Substitutions in a minibinder against ribonuclease VapC

Our target is ribonuclease VapC, from Archaea.

Here is the target's sequence: MASRYLLDASALYPLVLRLRENILAYTGLFAALDLTVYEVGNVIWKEYRRGRVRDPLVVARLFQEILGNVQVLRLQAHLREVVELATSENLTFYDASYLYAARAHGMKLVTEDNDLQRFPESISIEQLLRELELQV

And here is the starting minibinder: NEEGHEPMLLLRRRVAAKLYLLFKQKIKSLKKKGVKSKKDKKDLKYYQRKLAQSIEILKEVKALLGETESVEEFIEKSVKLLQ

Predicted starting complex, target first:
């Protein structure tokens, strides 16, 4: 079964906390970028700095385990196309990477980022949960 | 603090226990069907690797929690947390 949902860190991090271990029933439908690893790492680091995460290594190992069960997409062959999308749509390169990957693979982009939500490919976490028929 | 540490460690335990069950069931189902094709053999190796990874994670969590029972008993208890 091919992945249908590309998650950025703004979706992946809270989705793990909400679904807990049950997320593993759905990871076959999910994709991420190699960029997502860096974004999740930065979220963990910020949450540690803010005092919301006491042991960031435990959290990092948790997300490593989950990402090990998710399709990870790479965009290295498409740098020019992503830069073109970023400049034409006035997005950061990082946001454009997600939008490009979602379009190139026919996926919905799951994001809480306001800059990405204006695109028809984008859905929120709540919309994802409704499509998966989850009542959490 | 210690309370913030324990909730995420317990979530890690539950995730690893779920991975254990998932891949244990995938192995069981594949063996019931019969491991014949090249794809079946590749899938079996992949599932066995994922199962082994889940056990190693549970060993690490066990050590971090300071639990003294056997690894087998800890895995059984961890799986029971999912129900």
């Amino acid at each position: 079964m091919a992945s249908r949902y590309l998650l950025d860190a703004s979706a992946l991090y809270p989705l793990v906390l909400r679904l807990r271990e049950n997320i593993l029933a759905y990871t076959g439908l999910f994709a991420a970028l190699d960029l997502t690893v860096y974004e999740v790492g930065n979220v963990i680091w910020k949450e540690y700095r803010r005092g919301r995460v006491r042991d960031p290594l435990v959290v990092a190992r948790l997300f490593q385990e989950i990402l090990g069960n998710v399709q990870v997409l790479r965009l290295q062959a498409h740098l020019r196309e992503v830069v073109e999308l970023a400049t034409s749509e006035n997005l950061t390169f990082y946001d454009a990477s997600y939008l490009y990957a979602a379009r190139a693979h026919g996926m919905k982009l799951v994001t809480e980022d306001n800059d990405l939500q204006r695109f028809p490919e984008s859905i929120s976490i709540e919309q994802l949960l409704r499509e998966l028929e989850l009542q959490v | 603090n210690e309370e913030g540490h324990e909730p995420m460690l317990l979530l890690r335990r539950r995730v690893a226990a779920k991975l254990y069950l998932l891949f244990k069931q995938k192995i069981k189902s594949l063996k019931k069907k019969g491991v014949k094709s090249k794809k079946d053999k590749k899938d079996l190796k992949y599932y066995q690797r994922k199962l082994a990874q889940s056990i190693e994670i549970l060993k690490e969590v066990k050590a971090l929690l300071g639990e003294t029972e056997s690894v087998e008993e800890f895995i059984e208890k961890s799986v029971k947390l999912l129900q």

Every structure and every effect on binding that follows is computed rather than measured.

Step 1. We begin with E60N, in the binder's second helix, where Glu60 forms a salt bridge with the target's Arg61. With E60N in place, the binder is predicted to fall far short of the starting design, which remains the current lead. The variant cannot be placed on the target with any certainty. Asparagine is shorter than glutamate and uncharged, so the likely cost is the pairing with Arg61.

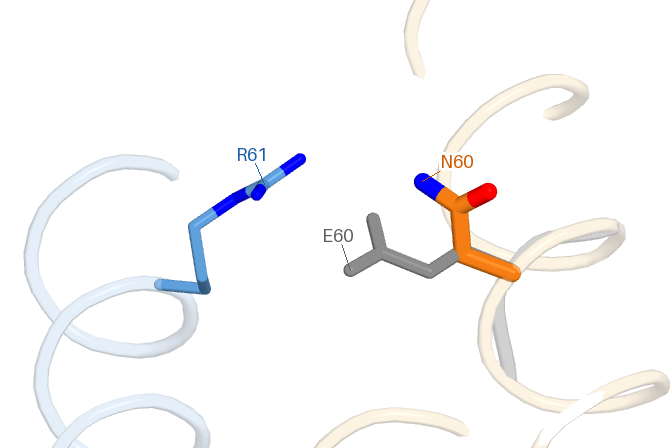
E60N is overlaid on the earlier pose, with the old side chain in gray, the new one in orange and the target's Arg61 in blue. Throughout, dashed lines are the polar contacts of just the one model drawn; some don't hold up in repeat predictions, and the text doesn't count them.

Step 2. Now take L19S and F23D together, both in the first helix. Leu19 rests against the target's Leu24, while Phe23 only grazes its Asn69. Our model suggests that the pair severely hinders recognition of the target, and it offers no reliable bound arrangement. Trading hydrophobic side chains for small polar ones probably costs packing, though we cannot divide the blame between them.

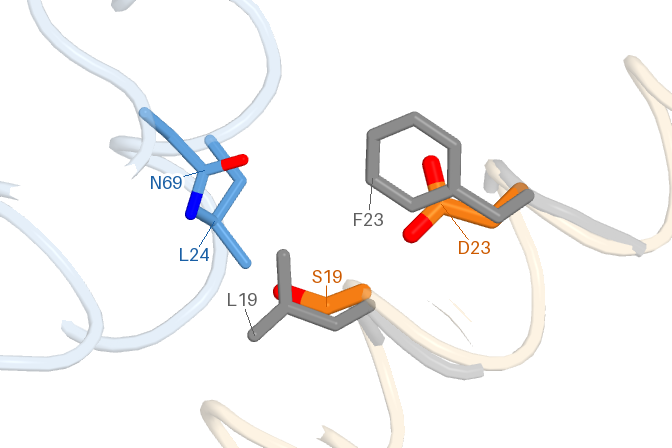
L19S and F23D are overlaid on the earlier pose beside the target's Leu24 and Asn69.

Step 3. L19R changes only the binder leucine that meets the target's Leu24. This substitution is predicted to impair binding greatly, so the lead stands. Again, the bound position is uncertain. Arginine has plenty of length but ends in a charge, which suggests that this spot needs a nonpolar partner and that size alone will not do.

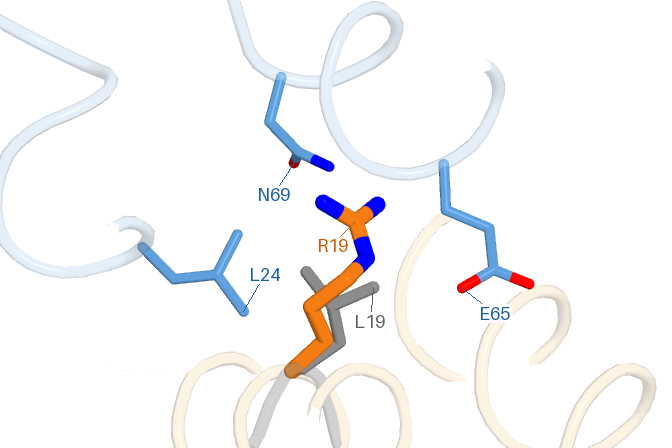
L19R is overlaid on the earlier pose near the target's Leu24, Glu65 and Asn69.

Step 4. Next come R14H and F23W. The binder's Arg14 lies against the target's Glu21 and forms a salt bridge with it, although the target's positive Arg20 is close by; Phe23 just brushes Asn69. Carrying both substitutions, the modelled complex appears far less stable than the current lead. We have no dependable new contacts to inspect. A shorter, mostly neutral histidine could forfeit the salt bridge, or the bulky tryptophan could be hard to accommodate.

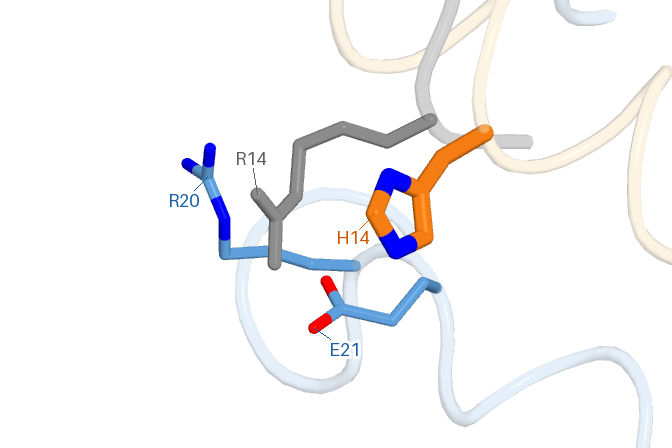
R14H is shown with the target's Arg20 and Glu21.

Step 5. L11Q and K18H also fall in the first helix. Leu11 sits against the target's Arg20 and Leu62, and Lys18 against its Glu21 and Leu24. With these in place, the binder is predicted to underperform the current lead by a wide margin. Its placement is unresolved, so we can only infer a cause: glutamine would bring a polar amide up to Leu62, and histidine lacks the flexible reach of lysine.

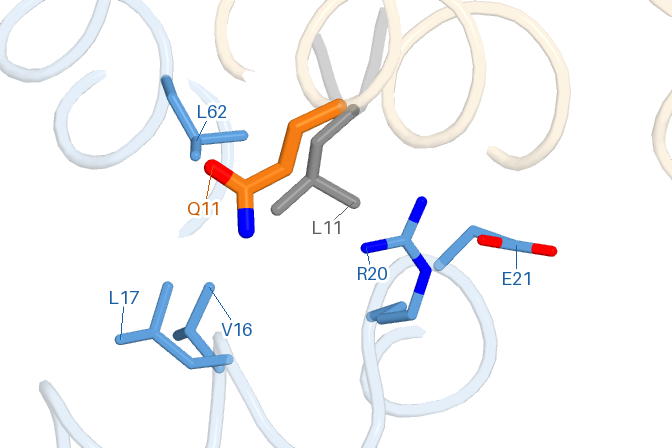
L11Q is overlaid on the earlier pose among the target's Val16, Leu17, Arg20, Glu21 and Leu62.

Step 6. Now consider H5K with I57S. His5, in the binder's opening loop, touches and hydrogen-bonds to the target's Arg54 and Asp55, while Ile57, in the second helix, leans on the target's Glu65. Our model suggests that the pair greatly enhances recognition, and this variant becomes the current lead. Lys5 makes no lasting contact, but Ser57 hydrogen-bonds to Glu65. Elsewhere, the binder's Arg12 reaches the target's Val58, and its Lys18 leaves Glu21. A hydroxyl is a plausible partner for a carboxylate, but the substitutions arrive together and neither can claim the gain.

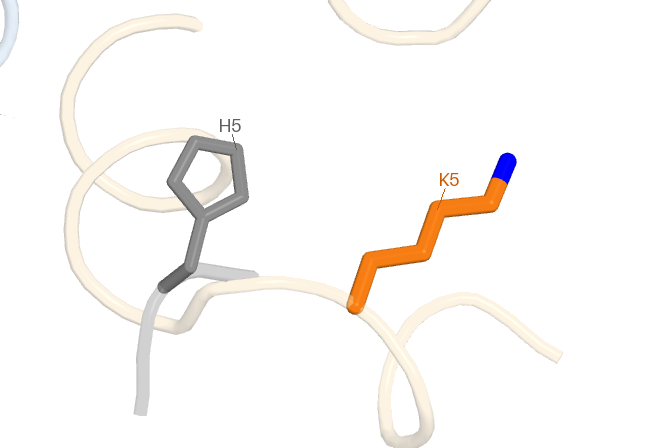
H5K is shown with the old binder overlaid on the new pose and no target residue near enough to draw.

Step 7. With Lys5 and Ser57 carried forward, we try K18Y at a lysine that now rests only on the target's Leu24. In the prediction, K18Y impairs binding, so it is dropped. Tyrosine keeps Leu24, touches the target's Glu21 and hydrogen-bonds to the backbone of its Ala25, while the binder's Arg12 loses Val58. Perhaps the ring shifts the helix; the added local contacts do not themselves explain the decline.

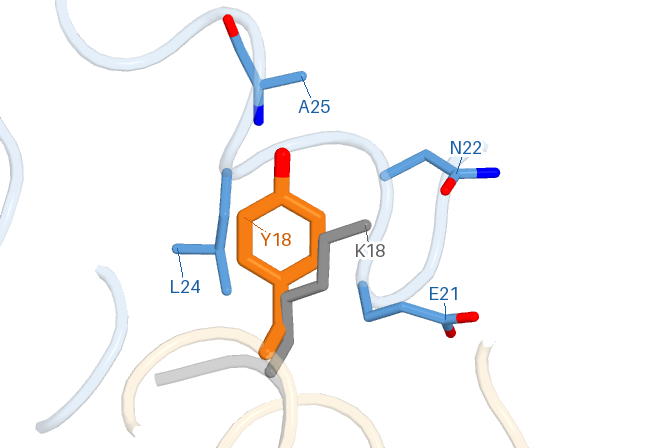
K18Y is shown beside the target's Glu21, Asn22, Leu24 and Ala25.

Step 8. M8F sits early in the first helix, where Met8 nestles against the target's Leu17 and Val59. Carrying M8F, the modelled complex appears about as stable as the current lead, which we keep. Phenylalanine meets the same partners, so this hydrophobic patch seems to accept a ring as readily as a flexible chain.

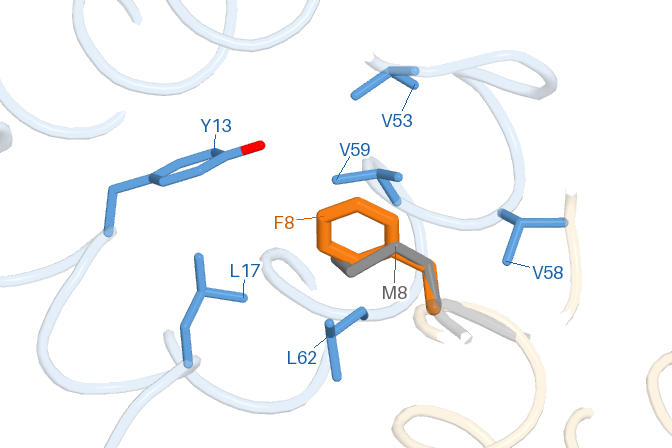
M8F is shown among target residues including Leu17, Val58, Val59 and Leu62.

Step 9. Here M8I is combined with L11D. Met8 covers the target's Leu17 and Val59, and Leu11 its Arg20 and Leu62. With both substitutions in place, the binder is expected to perform far below the current lead. Ile8 touches Val58 and Val59 but misses Leu17. Asp11 forms a salt bridge with Arg20, yet gives up Leu62 and sits near the target's negative Glu21, which also loses its contact with the binder's Leu82. The new charge pair probably cannot repay the lost hydrophobic packing and the added repulsion.

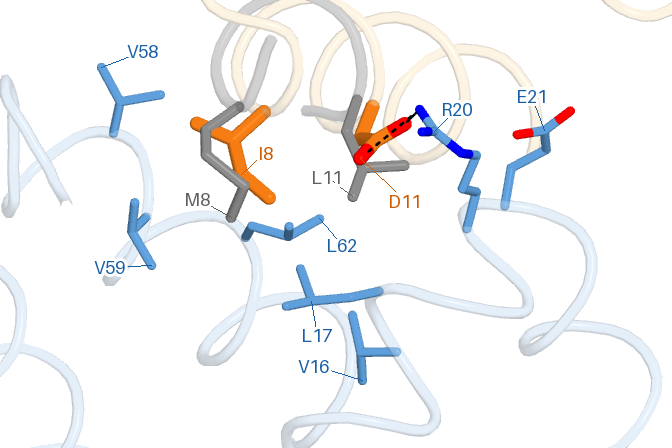
M8I and L11D are shown with target residues including Leu17, Arg20, Glu21, Val59 and Leu62.

Step 10. E6D shortens an acidic side chain in the binder's opening loop, where Glu6 only skims the target's Arg54. Our model suggests that E6D enhances recognition, and it joins the current lead. Asp6 now settles against Arg54. Since the charge is unchanged, the benefit may come from a shorter, less mobile side chain fitting more snugly against the target's loop.

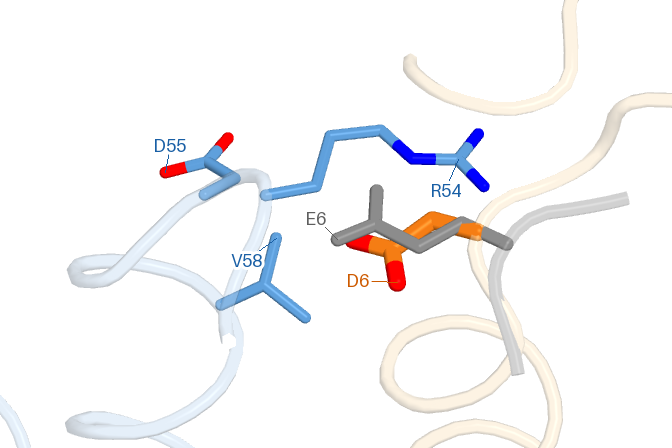
E6D is shown near the target's Arg54, Asp55 and Val58.

Step 11. M8F returns, this time alongside Asp6, with Met8 still lying on the target's Leu17 and Val59. It is predicted to have essentially no effect on binding, so methionine stays. The ring holds both partners and extends to the target's Val53, but that extra reach apparently adds little.

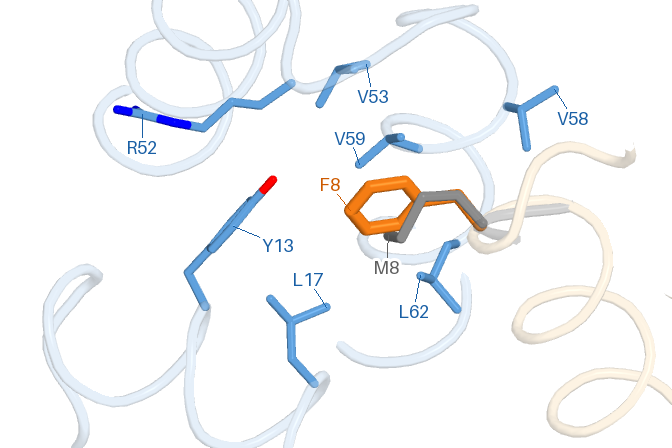
M8F is shown among target residues including Leu17, Val53 and Val59.

Step 12. Now we pair R12E with L19M. The binder's Arg12 lies against the target's Leu62 and Arg61, despite sharing the latter's charge, and Leu19 meets Leu24. Carrying the pair, the computed complex appears less stable than the current lead. Glu12 forms a salt bridge with Arg61 and touches Val58, but it loses Leu62 and approaches the target's negative Glu65. Met19 spans Leu24 and Glu65. Meanwhile, the binder's Glu60 presses against Arg61, and its Val15 loses the target's Ile66. Reversing the charge may just exchange one repulsion for another while sacrificing packing, though methionine could also contribute.

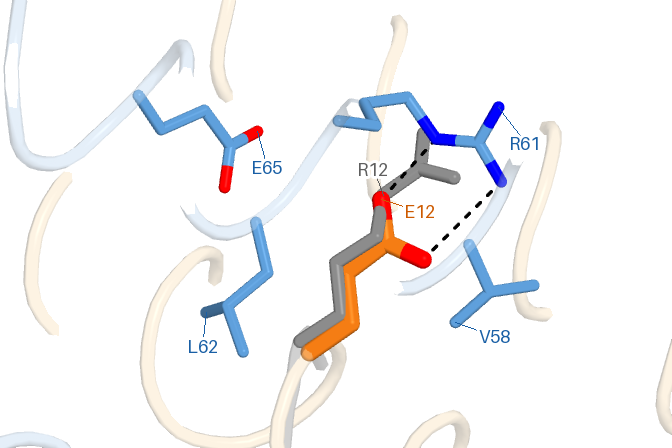
R12E is shown with the target's Val58, Arg61, Leu62 and Glu65.

Step 13. L11I moves the branch point of the side chain that contacts the target's Arg20 and Leu62. With L11I in place, the binder is predicted to roughly match the current lead, and we retain leucine. Ile11 preserves those contacts and adds the target's Leu17, while the binder's Arg14 comes against Arg20. Alongside the paired substitutions that put glutamine or aspartate here, this suggests that hydrophobic character matters more than exact shape.

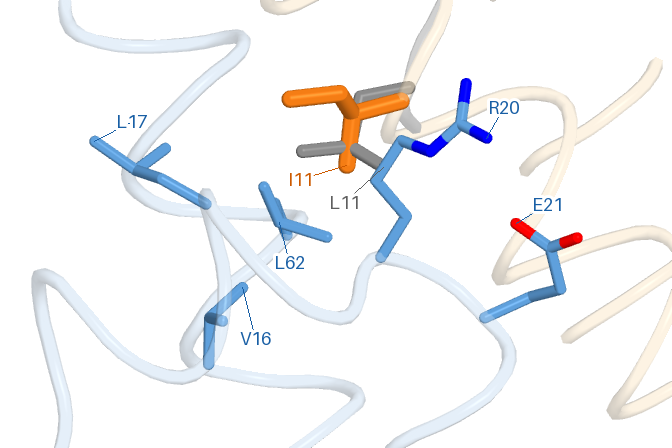
L11I is shown among the target's Val16, Leu17, Arg20, Glu21 and Leu62.

Step 14. Next are A16V in the first helix and L58F in the second. The binder's Ala16 scarcely reaches the target's Glu65, and its Leu58 has no consistent contact with the target. Our model suggests that the pair leaves recognition about the same, so the lead is unchanged. Val16 still only grazes Glu65, Phe58 stays out of the interface, and the binder's Val15 loses the target's Ile66. Either both substitutions are neutral or their effects cancel.

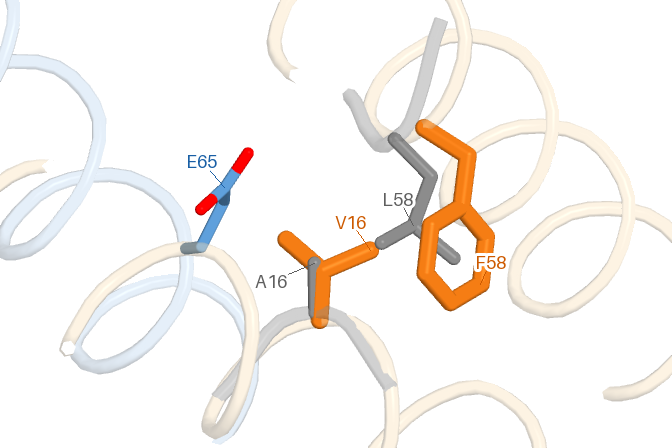
A16V and L58F are shown with the target's Glu65.

Step 15. S57Y replaces the binder serine that hydrogen-bonds to the target's Glu65. It is predicted to make little difference to binding, and serine stays. Tyr57 gives up that bond and lies against Arg61 and Glu65. The binder's Lys50 gains a hydrogen bond to the target's Asn69, while its Glu60 comes close to the similarly charged Glu65. Gains and losses may balance, so the serine's hydrogen bond looks replaceable.

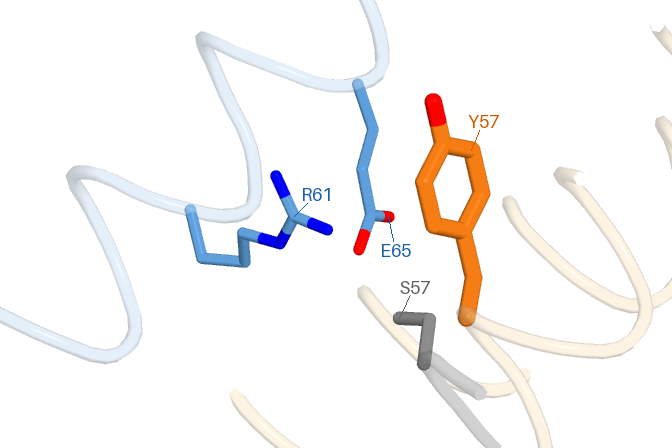
S57Y is shown beside the target's Arg61 and Glu65.

Step 16. Now we take A16V alone, at the binder alanine that only just reaches the target's Glu65. Carrying A16V, the modelled complex appears more stable than the current lead, and it takes over that role. Val16 makes proper contact with Glu65, probably filling space that alanine leaves open, even though the binder's Glu60 now sits near that same negative charge. The contrast with step 14 suggests that L58F offsets this benefit from outside the interface.

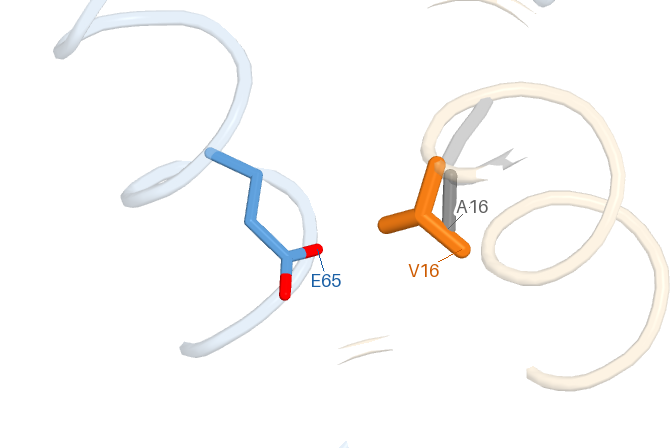
A16V is shown next to the target's Glu65.

Step 17. With Val16 carried forward, we turn to R12F. In this lead, the binder's Arg12 stretches across the target's Val58, Arg61, Leu62 and Glu65, forming a salt bridge with Glu65 while lying near the positive charge of Arg61. With R12F in place, the binder is expected to perform about as well as the current lead, which keeps its arginine. Phenylalanine covers the same residues with neither the attraction nor the repulsion. The binder's Glu60 also settles against Arg61 and no longer crowds Glu65. Broad coverage seems to count for more here than charge.

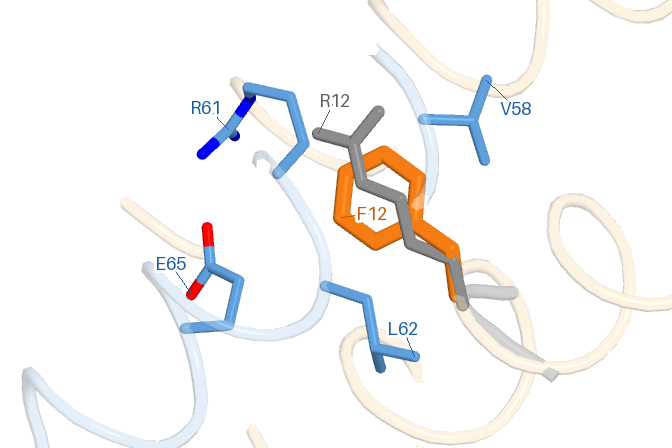
R12F is shown with the target's Val58, Arg61, Leu62 and Glu65.

Step 18. R12Q puts a different neutral residue in place of that arginine, with its broad packing and its salt bridge to the target's Glu65. Our model suggests that R12Q sharply hinders recognition. Gln12 makes only glancing contact with Val58, Arg61 and Leu62, and loses Glu65, although the binder's Glu60 is again relieved of that negative neighbour. Because phenylalanine manages without the salt bridge, the likelier problem is that glutamine supplies too little packing surface.

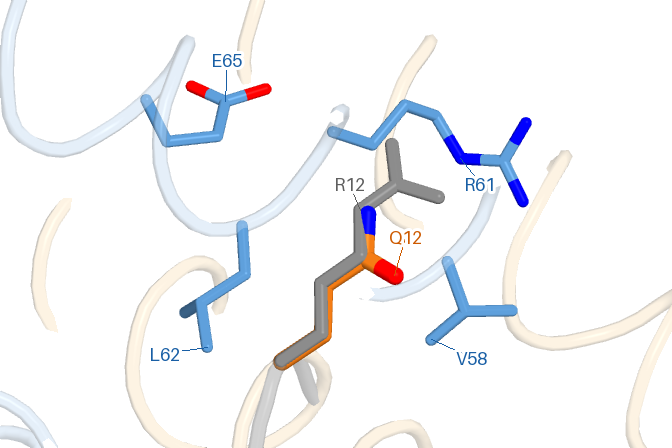
R12Q is shown beside the target's Val58, Arg61, Leu62 and Glu65.

Step 19. Here V16A is combined with L81E. The binder's Val16 rests on the target's Glu65, while Leu81, in the third helix, has no persistent target contact. The pair is predicted to impair binding, so neither is kept. Ala16 hardly reaches Glu65, Glu81 stays clear of the target, and the binder's Glu60 is no longer close to Glu65. The loss of valine's packing fits step 16, but a new charge at position 81 could also play a part.

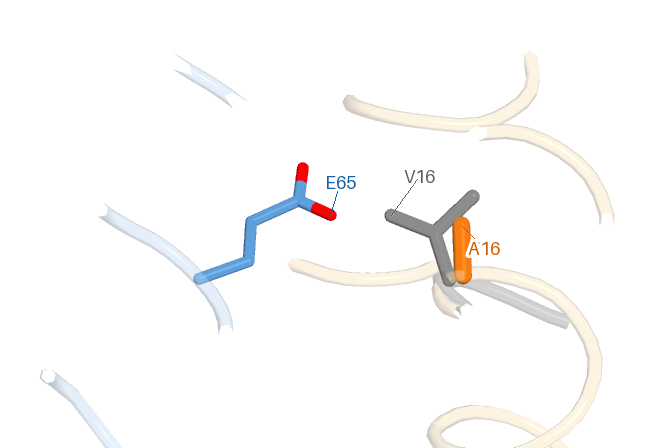
V16A is shown with the target's Glu65.

The highest-ranked variant in this series therefore carries H5K, E6D, A16V and I57S. It is predicted to bind far better than the starting design, and its interface is modelled with confidence.

Here is its sequence: NEEGKDPMLLLRRRVVAKLYLLFKQKIKSLKKKGVKSKKDKKDLKYYQRKLAQSIESLKEVKALLGETESVEEFIEKSVKLLQ

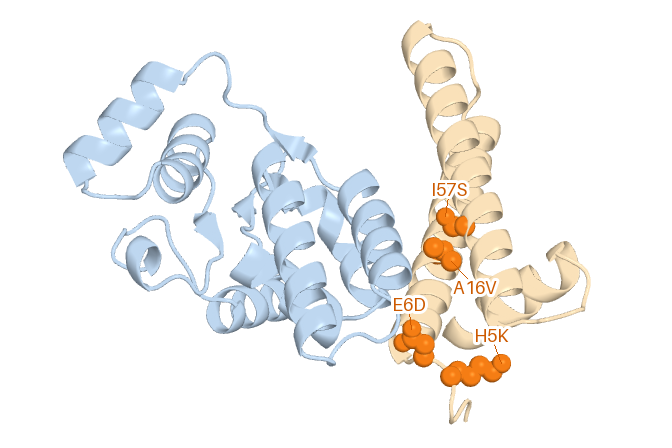
The whole final complex is shown with the target in pale blue, the binder in pale orange and the side chains changed by H5K, E6D, A16V and I57S as orange spheres.

So what does this target want from a binder? The predictions favor a first helix that lays hydrophobic side chains along its surface: methionine or phenylalanine at binder position 8 against the target's Leu17 and Val59, leucine or isoleucine at 11 against Leu62, and leucine at 19 against Leu24. The binder's Val15, never varied here, adds packing against Leu62 and Ile66. Position 12 does best with a large side chain, arginine or phenylalanine, spanning the target's Val58, Arg61, Leu62 and Glu65, and position 16 prefers valine to alanine beside Glu65.

Around that core, the predictions favor glutamate at binder position 60 opposite the target's Arg61, and aspartate at 6 against its Arg54. Serine and tyrosine serve about equally at 57. Arginine at 14, paired with the target's Glu21, seems worth keeping, though it is never changed alone.

They argue against arginine at 19, glutamine at 12, asparagine at 60 and tyrosine at 18, and, less certainly because the evidence comes from paired substitutions, against polar residues at 11 and serine at 19. Above all, they favor preserving the packing along the first helix over trading it for a new salt bridge.